# Designing a minibinder against tRNA-dihydrouridine(20/20a) synthase

The target is tRNA-dihydrouridine(20/20a) synthase.

Target sequence: MVFQQKQIPQGNRTGGKQPLDRRIAVAPMMGWTDRHDRYFLRLISPHALLYTVMLTSGALLHGDAARFLQFDPAEHPVALQLGGSDPQELAKAAKMGEAAGYDEINLNCGCPSDRVQRGAFGACMMKQPALVADCVAAMHEAVDVPVTVKTRIGVDEYDSYDFLCDFIGQISEKGGCDVFIIHARKAWLKGLNPKQNRTVPPLRWDIVHRLKQDFPHLTIILNGGIDNPDDVREQLQHSDGVMIGREAYQNPYFLATLEEGVFGTPAETLRSRHETIRALLPYIEDELSKGAQLYDITRHILGLFQGLPGAKKWRRILSEKAFLPSAGPEVVLEALSHVAEIGDEKRYA

Starting binder: DDDEDLDEELYFLLQGMDLEELKEVLEQVIRKISEGDNDDISAESLRKIYEVILEEGENSDDDEKVMERIIDLIVFVVFWYADEDEND

The predicted pose of the binder on its target:
């Protein structure tokens, strides 16, 4: 007997084999969402859509692509985020990502960093909607998996709603993209001194809601400032999905608490925090046998016990001992011994 | 509400530094930790970790790996311990 997978109305492209559920996603975060972090998050959340760190087309075309593209099949559903501005190079990189097994290719049009700006990709691409449309169209032609865009509500002085609508419209119509992840904060590409960086433009969730209302045929995912379950539930009433950034790293068990309410996942099938660590130990042992260092993995798990008694001791033991020569799973078990299992309820702490 | 832009900007800023610049930044971070109240990680422990990273680099003669690990450590400490944050 064969069950047809129910078509998920959000974010599906006609050419895809597997519809992606986009209601909960974890943002691509440079330095943080590497393959170890994604494996760990998957032990917590069966359904969240995971994204790689941004990889440039240049790194994939001219560097060690196999290493950069490596991921564990358990990470599915998992998306590859690309940076770049050349349609042909991005198409080649997208094809490499599809061949590696990624479920989606995502183009970064949202990063405001000065270094990314000098490479002529990221948020500065918002000023060139026709070029972005060409890039998306080239990637879309090269692969069968969805090609999506992550962007902002504006860039520098280009912050009108009409500008945003024109940007989205060109990419959807000429590029063939029907899924947009919108960081609800405009980007500043100038004036990057530390003081200006700490005084950021306000979040404008209302603009993202308006965008969904005006483009009801597009899949619009809201990103920015989501750090509690009530906001997730609220934003799902006004958008097709929510992408969670910093909170998913600082308190990854947040993702487990969304499973029942968003996906209907039975609570008894979800891992407790302790069960998550025990499930991670074989992965740790396997990676260490292949030359990884314990810290490469454990730096990602510090937030698992956020809000629970013993969380500080958990973090301290891992932070201080995972760098030691020949550190192994015994360090993780020592840290775990300081957090009481009886208090590990499967809820947001 | 923490801003993901600041976290990414720090990462890219550090990637643009050479090894000596990264060492200076890490030492400043360690000093700031030693000055703080209610700090969950000691400056002494951070110095031990730093020494291990440097020792590994000398043994392998791989400055790029040392820089990568120093960047990771700085980002980690700034994210978890340098901000005023209520850790349980």
């Amino acid at each position: 007997m064969v069950f047809q997978q129910k078509q998920i109305p959000q974010g599906n492209r006609t050419g895809g084999k597997q519809p992606l559920d986009r209601r909960i996603a974890v943002a691509p975060m440079m330095g943080w969402t590497d393959r170890h972090d994604r494996y760990f998050l998957r032990l917590i959340s069966p359904h969240a859509l995971l994204y790689t760190v941004m990889l440039t087309s240049g790194a994939l075309l001219h560097g060690d692509a196999a290493r950069f593209l490596q991921f564990d099949p358990a990470e599915h559903p998992v998306a590859l985020q690309l940076g770049g501005s050349d349609p042909q190079e991005l198409a080649k990189a997208a094809k490499m990502g599809e061949a590696a097994g990624y479920d989606e290719i995502n183009l970064n049009c949202g990063c405001p960093s000065d270094r990314v700006q000098r490479g002529a990709f990221g948020a500065c691409m918002m000023k060139q909607p026709a070029l972005v449309a060409d890039c998306v169209a080239a990637m879309h032609e090269a692969v069968d998996v969805p090609v999506t865009v992550k962007t902002r509500i504006g860039v520098d002085e280009y912050d009108s709603y009409d500008f945003l609508c024109d940007f989205i419209g060109q990419i959807s119509e000429k590029g063939g993209c029907d899924v947009f992840i919108i960081h609800a904060r405009k980007a500043w590409l100038k004036g990057l001194n530390p003081k200006q960086n700490r005084t950021v433009p306000p979040l404008r969730w209302d603009i993202v809601h308006r965008l969904k209302q005006d483009f009801p045929h597009l899949t619009i995912i809201l990103n920015g400032g989501i750090d509690n379950p009530d906001d997730v539930r609220e934003q799902l009433q006004h958008s097709d999905g929510v992408m969670i950034g910093r909170e998913a790293y600082q308190n990854p068990y947040f993702l487990a608490t969304l499973e029942e309410g968003v996906f209907g996942t039975p609570a008894e099938t979800l891992r407790s925090r302790h069960e998550t660590i025990r499930a991670l130990l074989p992965y740790i042992e396997d990676e260490l046998s292949k030359g990884a260092q314990l810290y490469d993995i454990t730096r990602h798990i510090l937030g698992l016990f956020q809000g629970l008694p013993g969380a500080k001791k958990w973090r301290r033991i891992l932070s201080e001992k995972a760098f030691l020569p020949s550190a192994g799973p015994e360090v993780v078990l020592e840290a775990l011994s300081h957090v009481a299992e009886i208090g590990d309820e499967k809820r947001y702490a | 509400d923490d801003d993901e832009d600041l976290d990414e900007e720090l990462y890219f800023l550090l990637q643009g530094m050479d090894l000596e610049e990264l060492k200076e930044v890490l030492e400043q971070v360690i000093r700031k930790i030693s000055e703080g109240d209610n700090d969950d990680i000691s400056a002494e422990s951070l110095r031990k970790i730093y020494e291990v990273i440097l020792e590994e680099g000398e043994n392998s003669d791989d400055d790029e790996k040392v820089m990568e690990r120093i960047i990771d450590l700085i980002v980690f400490v700034v994210f978890w311990y340098a901000d005023e944050d209520e850790n349980d």

All structures and effects described here are computed predictions that no measurement has verified.

1. For the D3->N candidate, predicted affinity holds about steady against the starting design. Binder D3, in the N-terminal loop, rests against target V200 and forms a salt bridge with target R185. Neutral asparagine gives up the bridge and only grazes target V200 and R246, so this charge pair appears dispensable. The starting design remains the current lead.

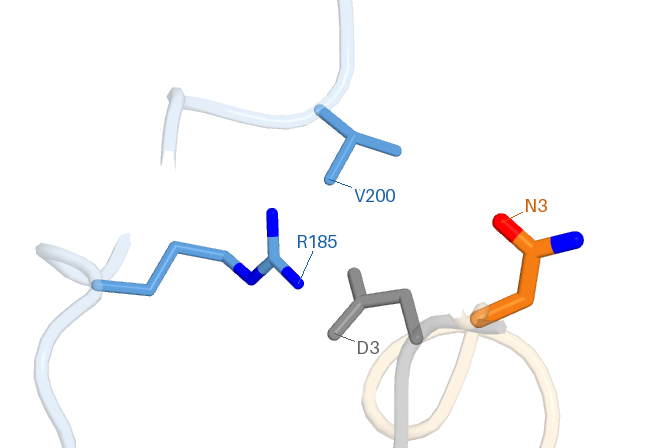
D3->N beside target R185 and V200, with the old side chain gray, the new one orange and target residues blue. Throughout, dashed lines are the polar contacts of just the one model drawn; only those that persist from model to model count as bonds in the text.

2. N87->A leaves the binder's modelled hold on the target much as it was. Binder N87, in the C-terminal tail, only brushes target Q306, K312 and R315, and alanine makes no lasting contact. There seems to be little to lose here, and the mutation is not kept.

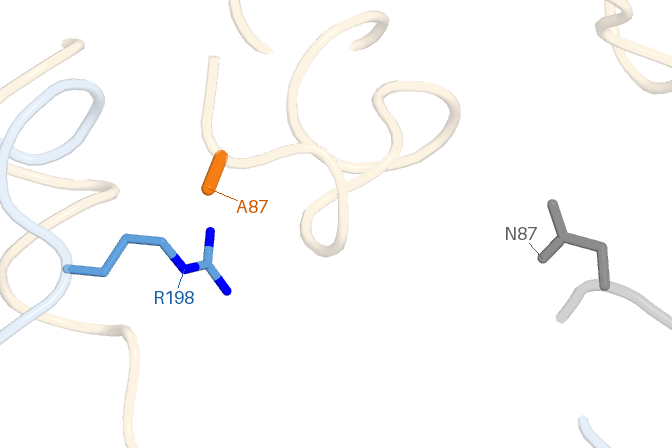
N87->A with target R198, the old binder laid onto the new pose.

3. Consider L73->Y, which is predicted to improve binding. Both side chains sit in helix 4 against target F323, and with tyrosine present, binder F76 also meets target R299. An aromatic partner may suit F323 better, or the benefit may come from the neighboring adjustment. This candidate becomes the current lead.

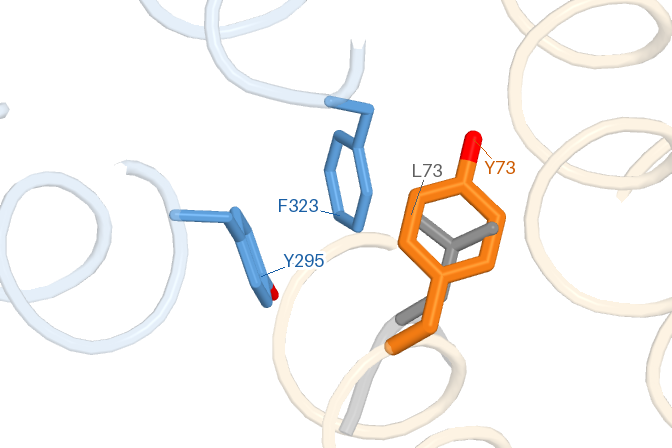
L73->Y with target Y295 and F323.

4. With W80->L in place, the binder is expected to bind worse than the current lead. The tryptophan in helix 4 spans target Q250, L302, G303 and R315, whereas leucine just reaches target L302 and S319. Binder F79 also loses target W32, and binder Y81 its hydrogen bond to S319. Leucine is probably too small for this surface, and W80 stays.

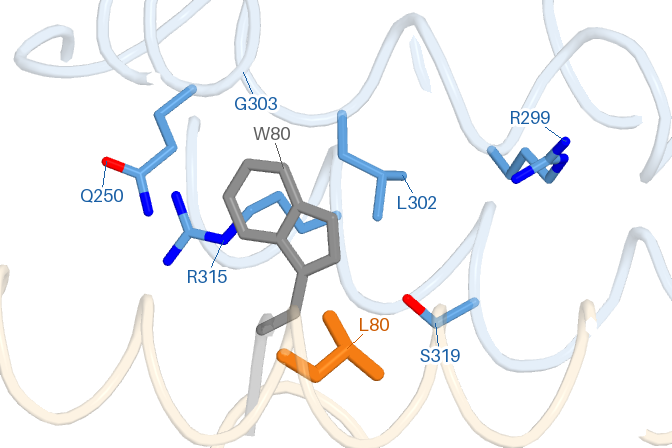
W80->L with target Q250, L302, G303, R315 and S319.

5. For the D88->S candidate, computed affinity is essentially unchanged. Neither residue at the binder's C-terminus holds a steady contact. Elsewhere, binder I49 gains target L324, while binder D40 loses its salt bridge to target R315. The current lead stands.

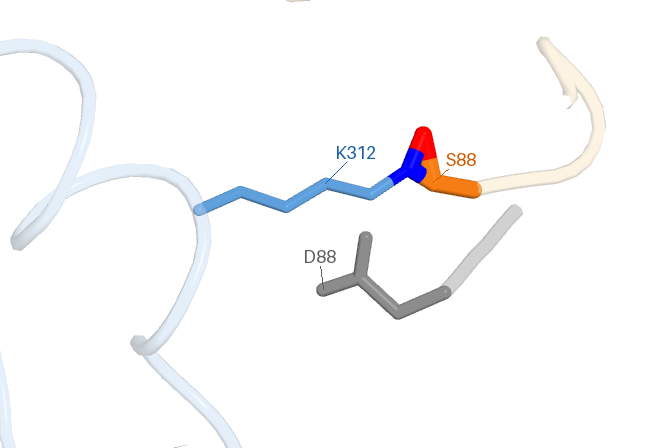
D88->S with target K312, the old binder laid onto the new pose.

6. D2->R leaves the predicted grip about where it was. Aspartate in the binder's N-terminal loop pairs with target R185, while arginine finds no stable partner. Tolerance of a charge reversal suggests that this salt bridge contributes little. D2 is retained.

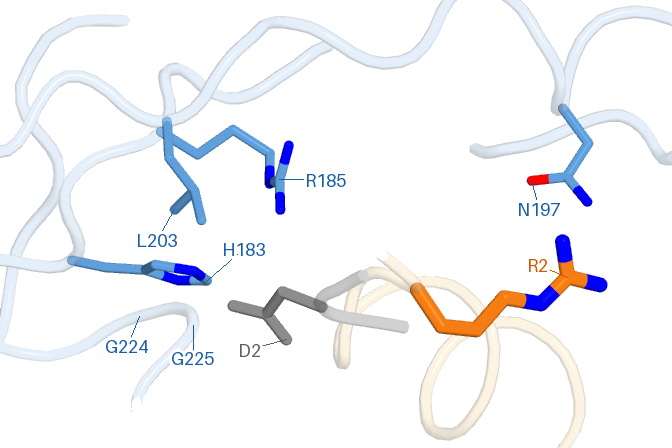
D2->R with target H183, R185, G224 and G225.

7. Consider E9->Q, D39->G and I41->Q, which together worsen modelled binding. In helix 1, Q9 lightly touches target P112, where glutamate had no steady contact. In the loop before helix 3, G39 gives up glancing contacts with target K312 and R316, and Q41 loses isoleucine's packing against target S319 and E320. Binder D40 also loses packing with K312 and its bridge to target R315. A loosened loop could explain the decline, but this candidate isolates no single cause and is set aside.

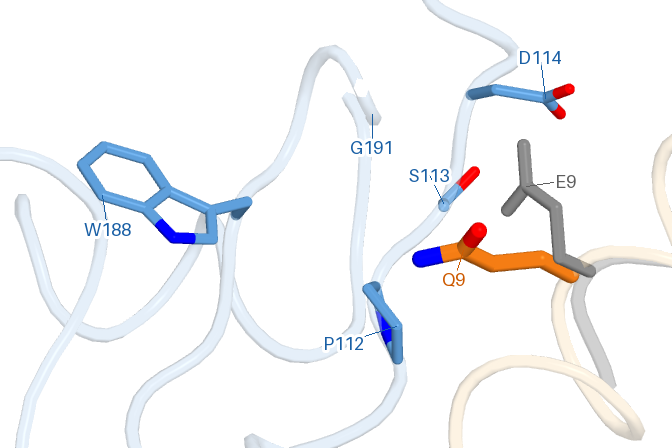
E9->Q with target P112, S113 and D114.

8. With F76->Y in place, the binder is predicted to bind about equally well. The ring in helix 4 still lies against target R299, L302 and S319, and tyrosine adds contact with target Y295 and a hydrogen bond to S319. The cost of stripping water from the hydroxyl may offset these gains. F76 stays.

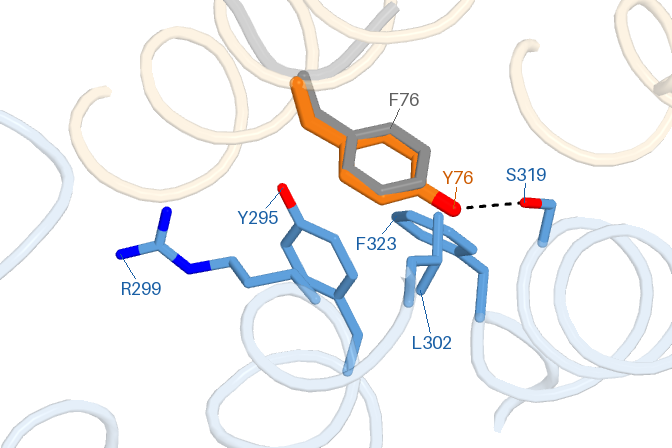
F76->Y with target Y295, R299, L302, S319 and F323.

9. For the candidate combining E9->L, Y11->N and Y73->H, predicted affinity falls sharply. In the current lead, E9 has no steady partner, Y11 in helix 1 covers target M30 and G31, and Y73 meets target F323. The mutant cannot be placed reliably on the target, so its contacts are unknown. Shrinking both tyrosines may remove important packing, though the mutations cannot be judged separately. None is kept.

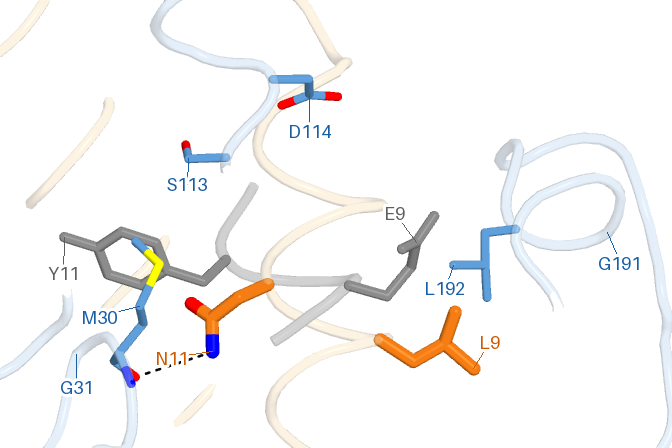
Y11->N and E9->L with target M30, G31, S113 and D114.

10. D39->N leaves the computed hold on the target roughly as it was. The loop aspartate only skims target K312 and R316, and asparagine keeps neither contact. Binder D40 again loses its bridge to target R315 without evident cost, as in candidate 5. The current lead is unchanged.

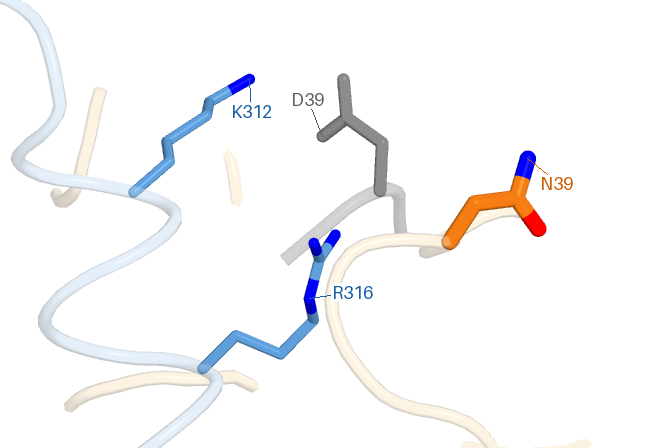
D39->N with target K312 and R316.

11. Consider I41->F, which is expected to weaken binding. Both loop residues lie against target S319 and E320, but binder D40 stops packing against target K312, while binder Y73 gains target Y295. The contacts give no clear explanation, although the bulkier ring may disturb the loop. I41 is retained.

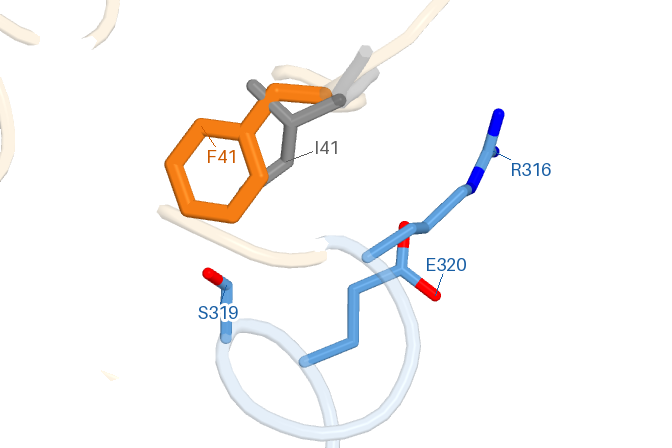
I41->F with target R316, S319 and E320.

12. With D2->A, E8->L and D88->G in place, the binder is modelled to bind worse. A2 loses the salt bridge to target R185, L8 in helix 1 turns light contacts with target M30 and C111 into closer packing, and G88 brushes target Q250 from a previously free position. Binder D3 gains bridges to target R152 and R185. These contacts do not explain the decline, and the set is dropped.

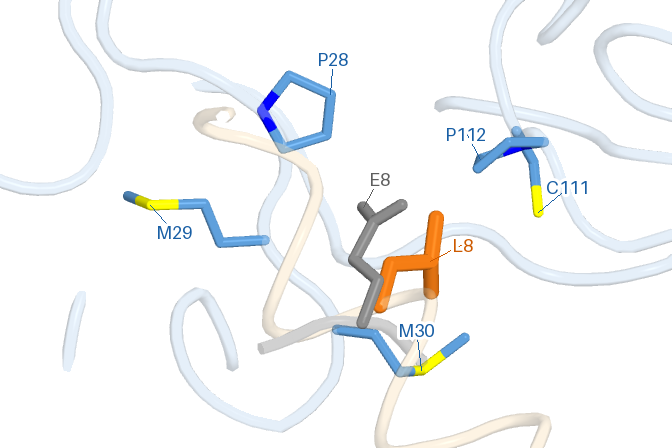
E8->L with target P28, M29, M30 and C111.

13. For E9->Q alone, predicted affinity improves. Glutamate at this helix 1 position has no steady contact and glutamine merely grazes target P112, so removing a charge from a very acidic stretch may matter more than packing. The result suggests that the loop mutations caused the decline in candidate 7. The current lead now carries L73->Y and E9->Q.

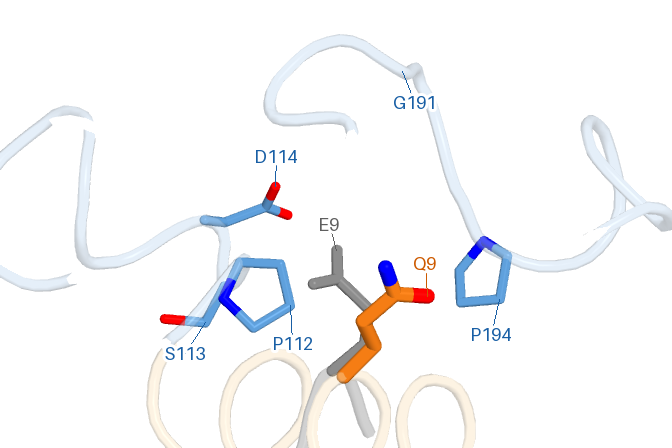
E9->Q with target P112, S113, D114, G191 and P194.

14. D72->L leaves the modelled grip similar to that of the current lead. Aspartate in helix 4 forms a salt bridge with target R299. Leucine still leans on that arginine and also reaches target G31, so nonpolar contact perhaps compensates for the lost charge pair. D72 stays.

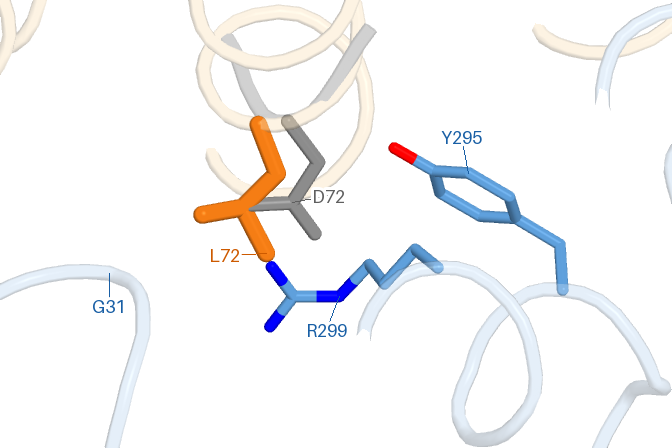
D72->L with target G31, Y295 and R299.

15. Consider E86->D, which is predicted to have little effect on binding. The tail glutamate has no lasting partner, whereas aspartate makes a salt bridge to target R246 and a backbone hydrogen bond to target Q250. Ordering a flexible tail may cost as much as these bonds return. The mutation is not carried forward.

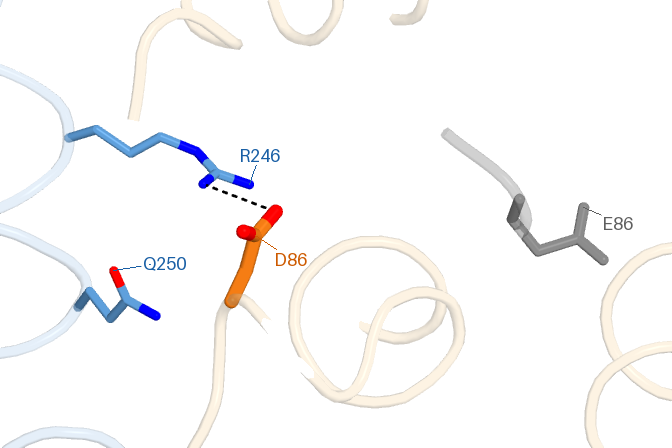
E86->D with target R246 and Q250, the old binder laid onto the new pose.

16. With W80->N in place, weaker binding is expected. Asparagine in helix 4 keeps target L302 but loses target Q250, G303 and R315, and binder F76 slips off target S319. Both a nonpolar and a polar replacement have now fallen short, which points to the breadth of the tryptophan ring as the useful feature. W80 remains.

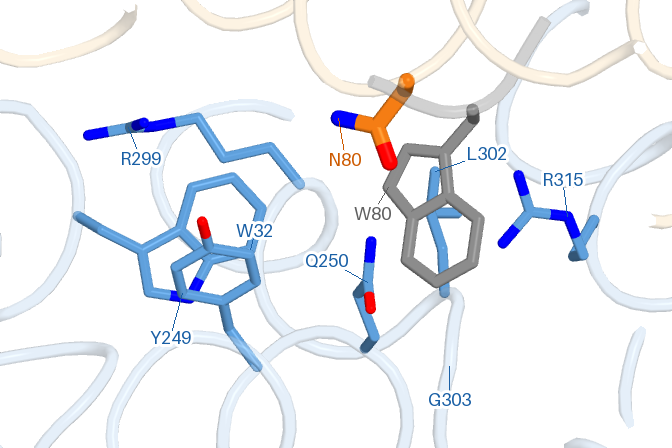
W80->N with target Q250, L302, G303 and R315.

17. For the candidate combining E8->Q, D40->S and V75->Q, computed affinity improves. In helix 1, position 8 trades target C111 for target M29 and M30, while position 75 in helix 4 stays against target W32. Both new glutamines hydrogen-bond to the M30 backbone. In the loop, S40 only brushes target K312 and R316, giving up a salt bridge to the former and a backbone hydrogen bond to the latter. The new bonds may outweigh that loss, but no mutation can be credited alone. All three are kept.

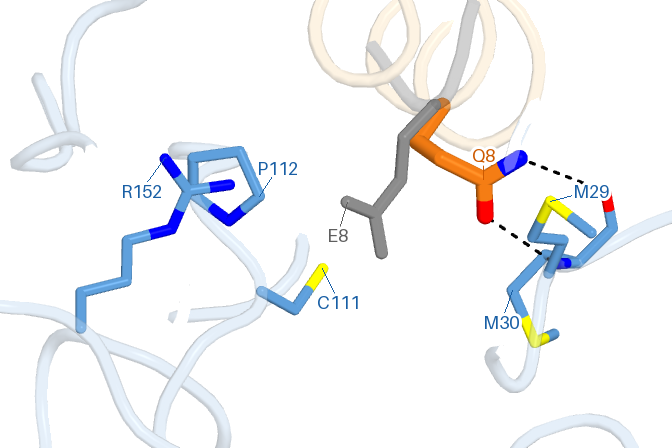
E8->Q with target M29, M30, C111, P112 and R152.

The best design overall is candidate 17, carrying E8->Q, E9->Q, D40->S, L73->Y and V75->Q. It is predicted to bind far better than the start, with a confidently modelled interface.

Final binder: DDDEDLDQQLYFLLQGMDLEELKEVLEQVIRKISEGDNDSISAESLRKIYEVILEEGENSDDDEKVMERIIDYIQFVVFWYADEDEND

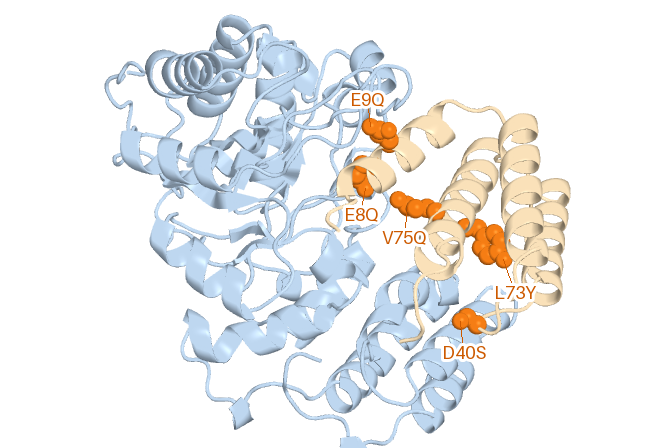
The whole final complex, with the target pale blue, the binder pale orange and side chains that differ from the start as orange spheres.

Against this target, the predictions favor an interface built on aromatic side chains. In binder helix 4, they favor tryptophan at 80 against target L302 and its neighbors, tyrosine over leucine at 73 against target F323, and either phenylalanine or tyrosine at 76. Binder Y11 and F12 cover the region around target M30, and binder F79 lies against target W32 and Y249, although none of these is tested alone.

Around that core, the predictions favor isoleucine at binder position 41 and glutamine over glutamate at 9. They also favor glutamines at 8 and 75 that reach the target M30 backbone, at least in combination with serine at 40. They disfavor shrinking W80, placing phenylalanine at 41, and above all the combination of L9, N11 and H73. Single mutations in the binder's terminal tails bring little predicted change, even when they make or break a salt bridge.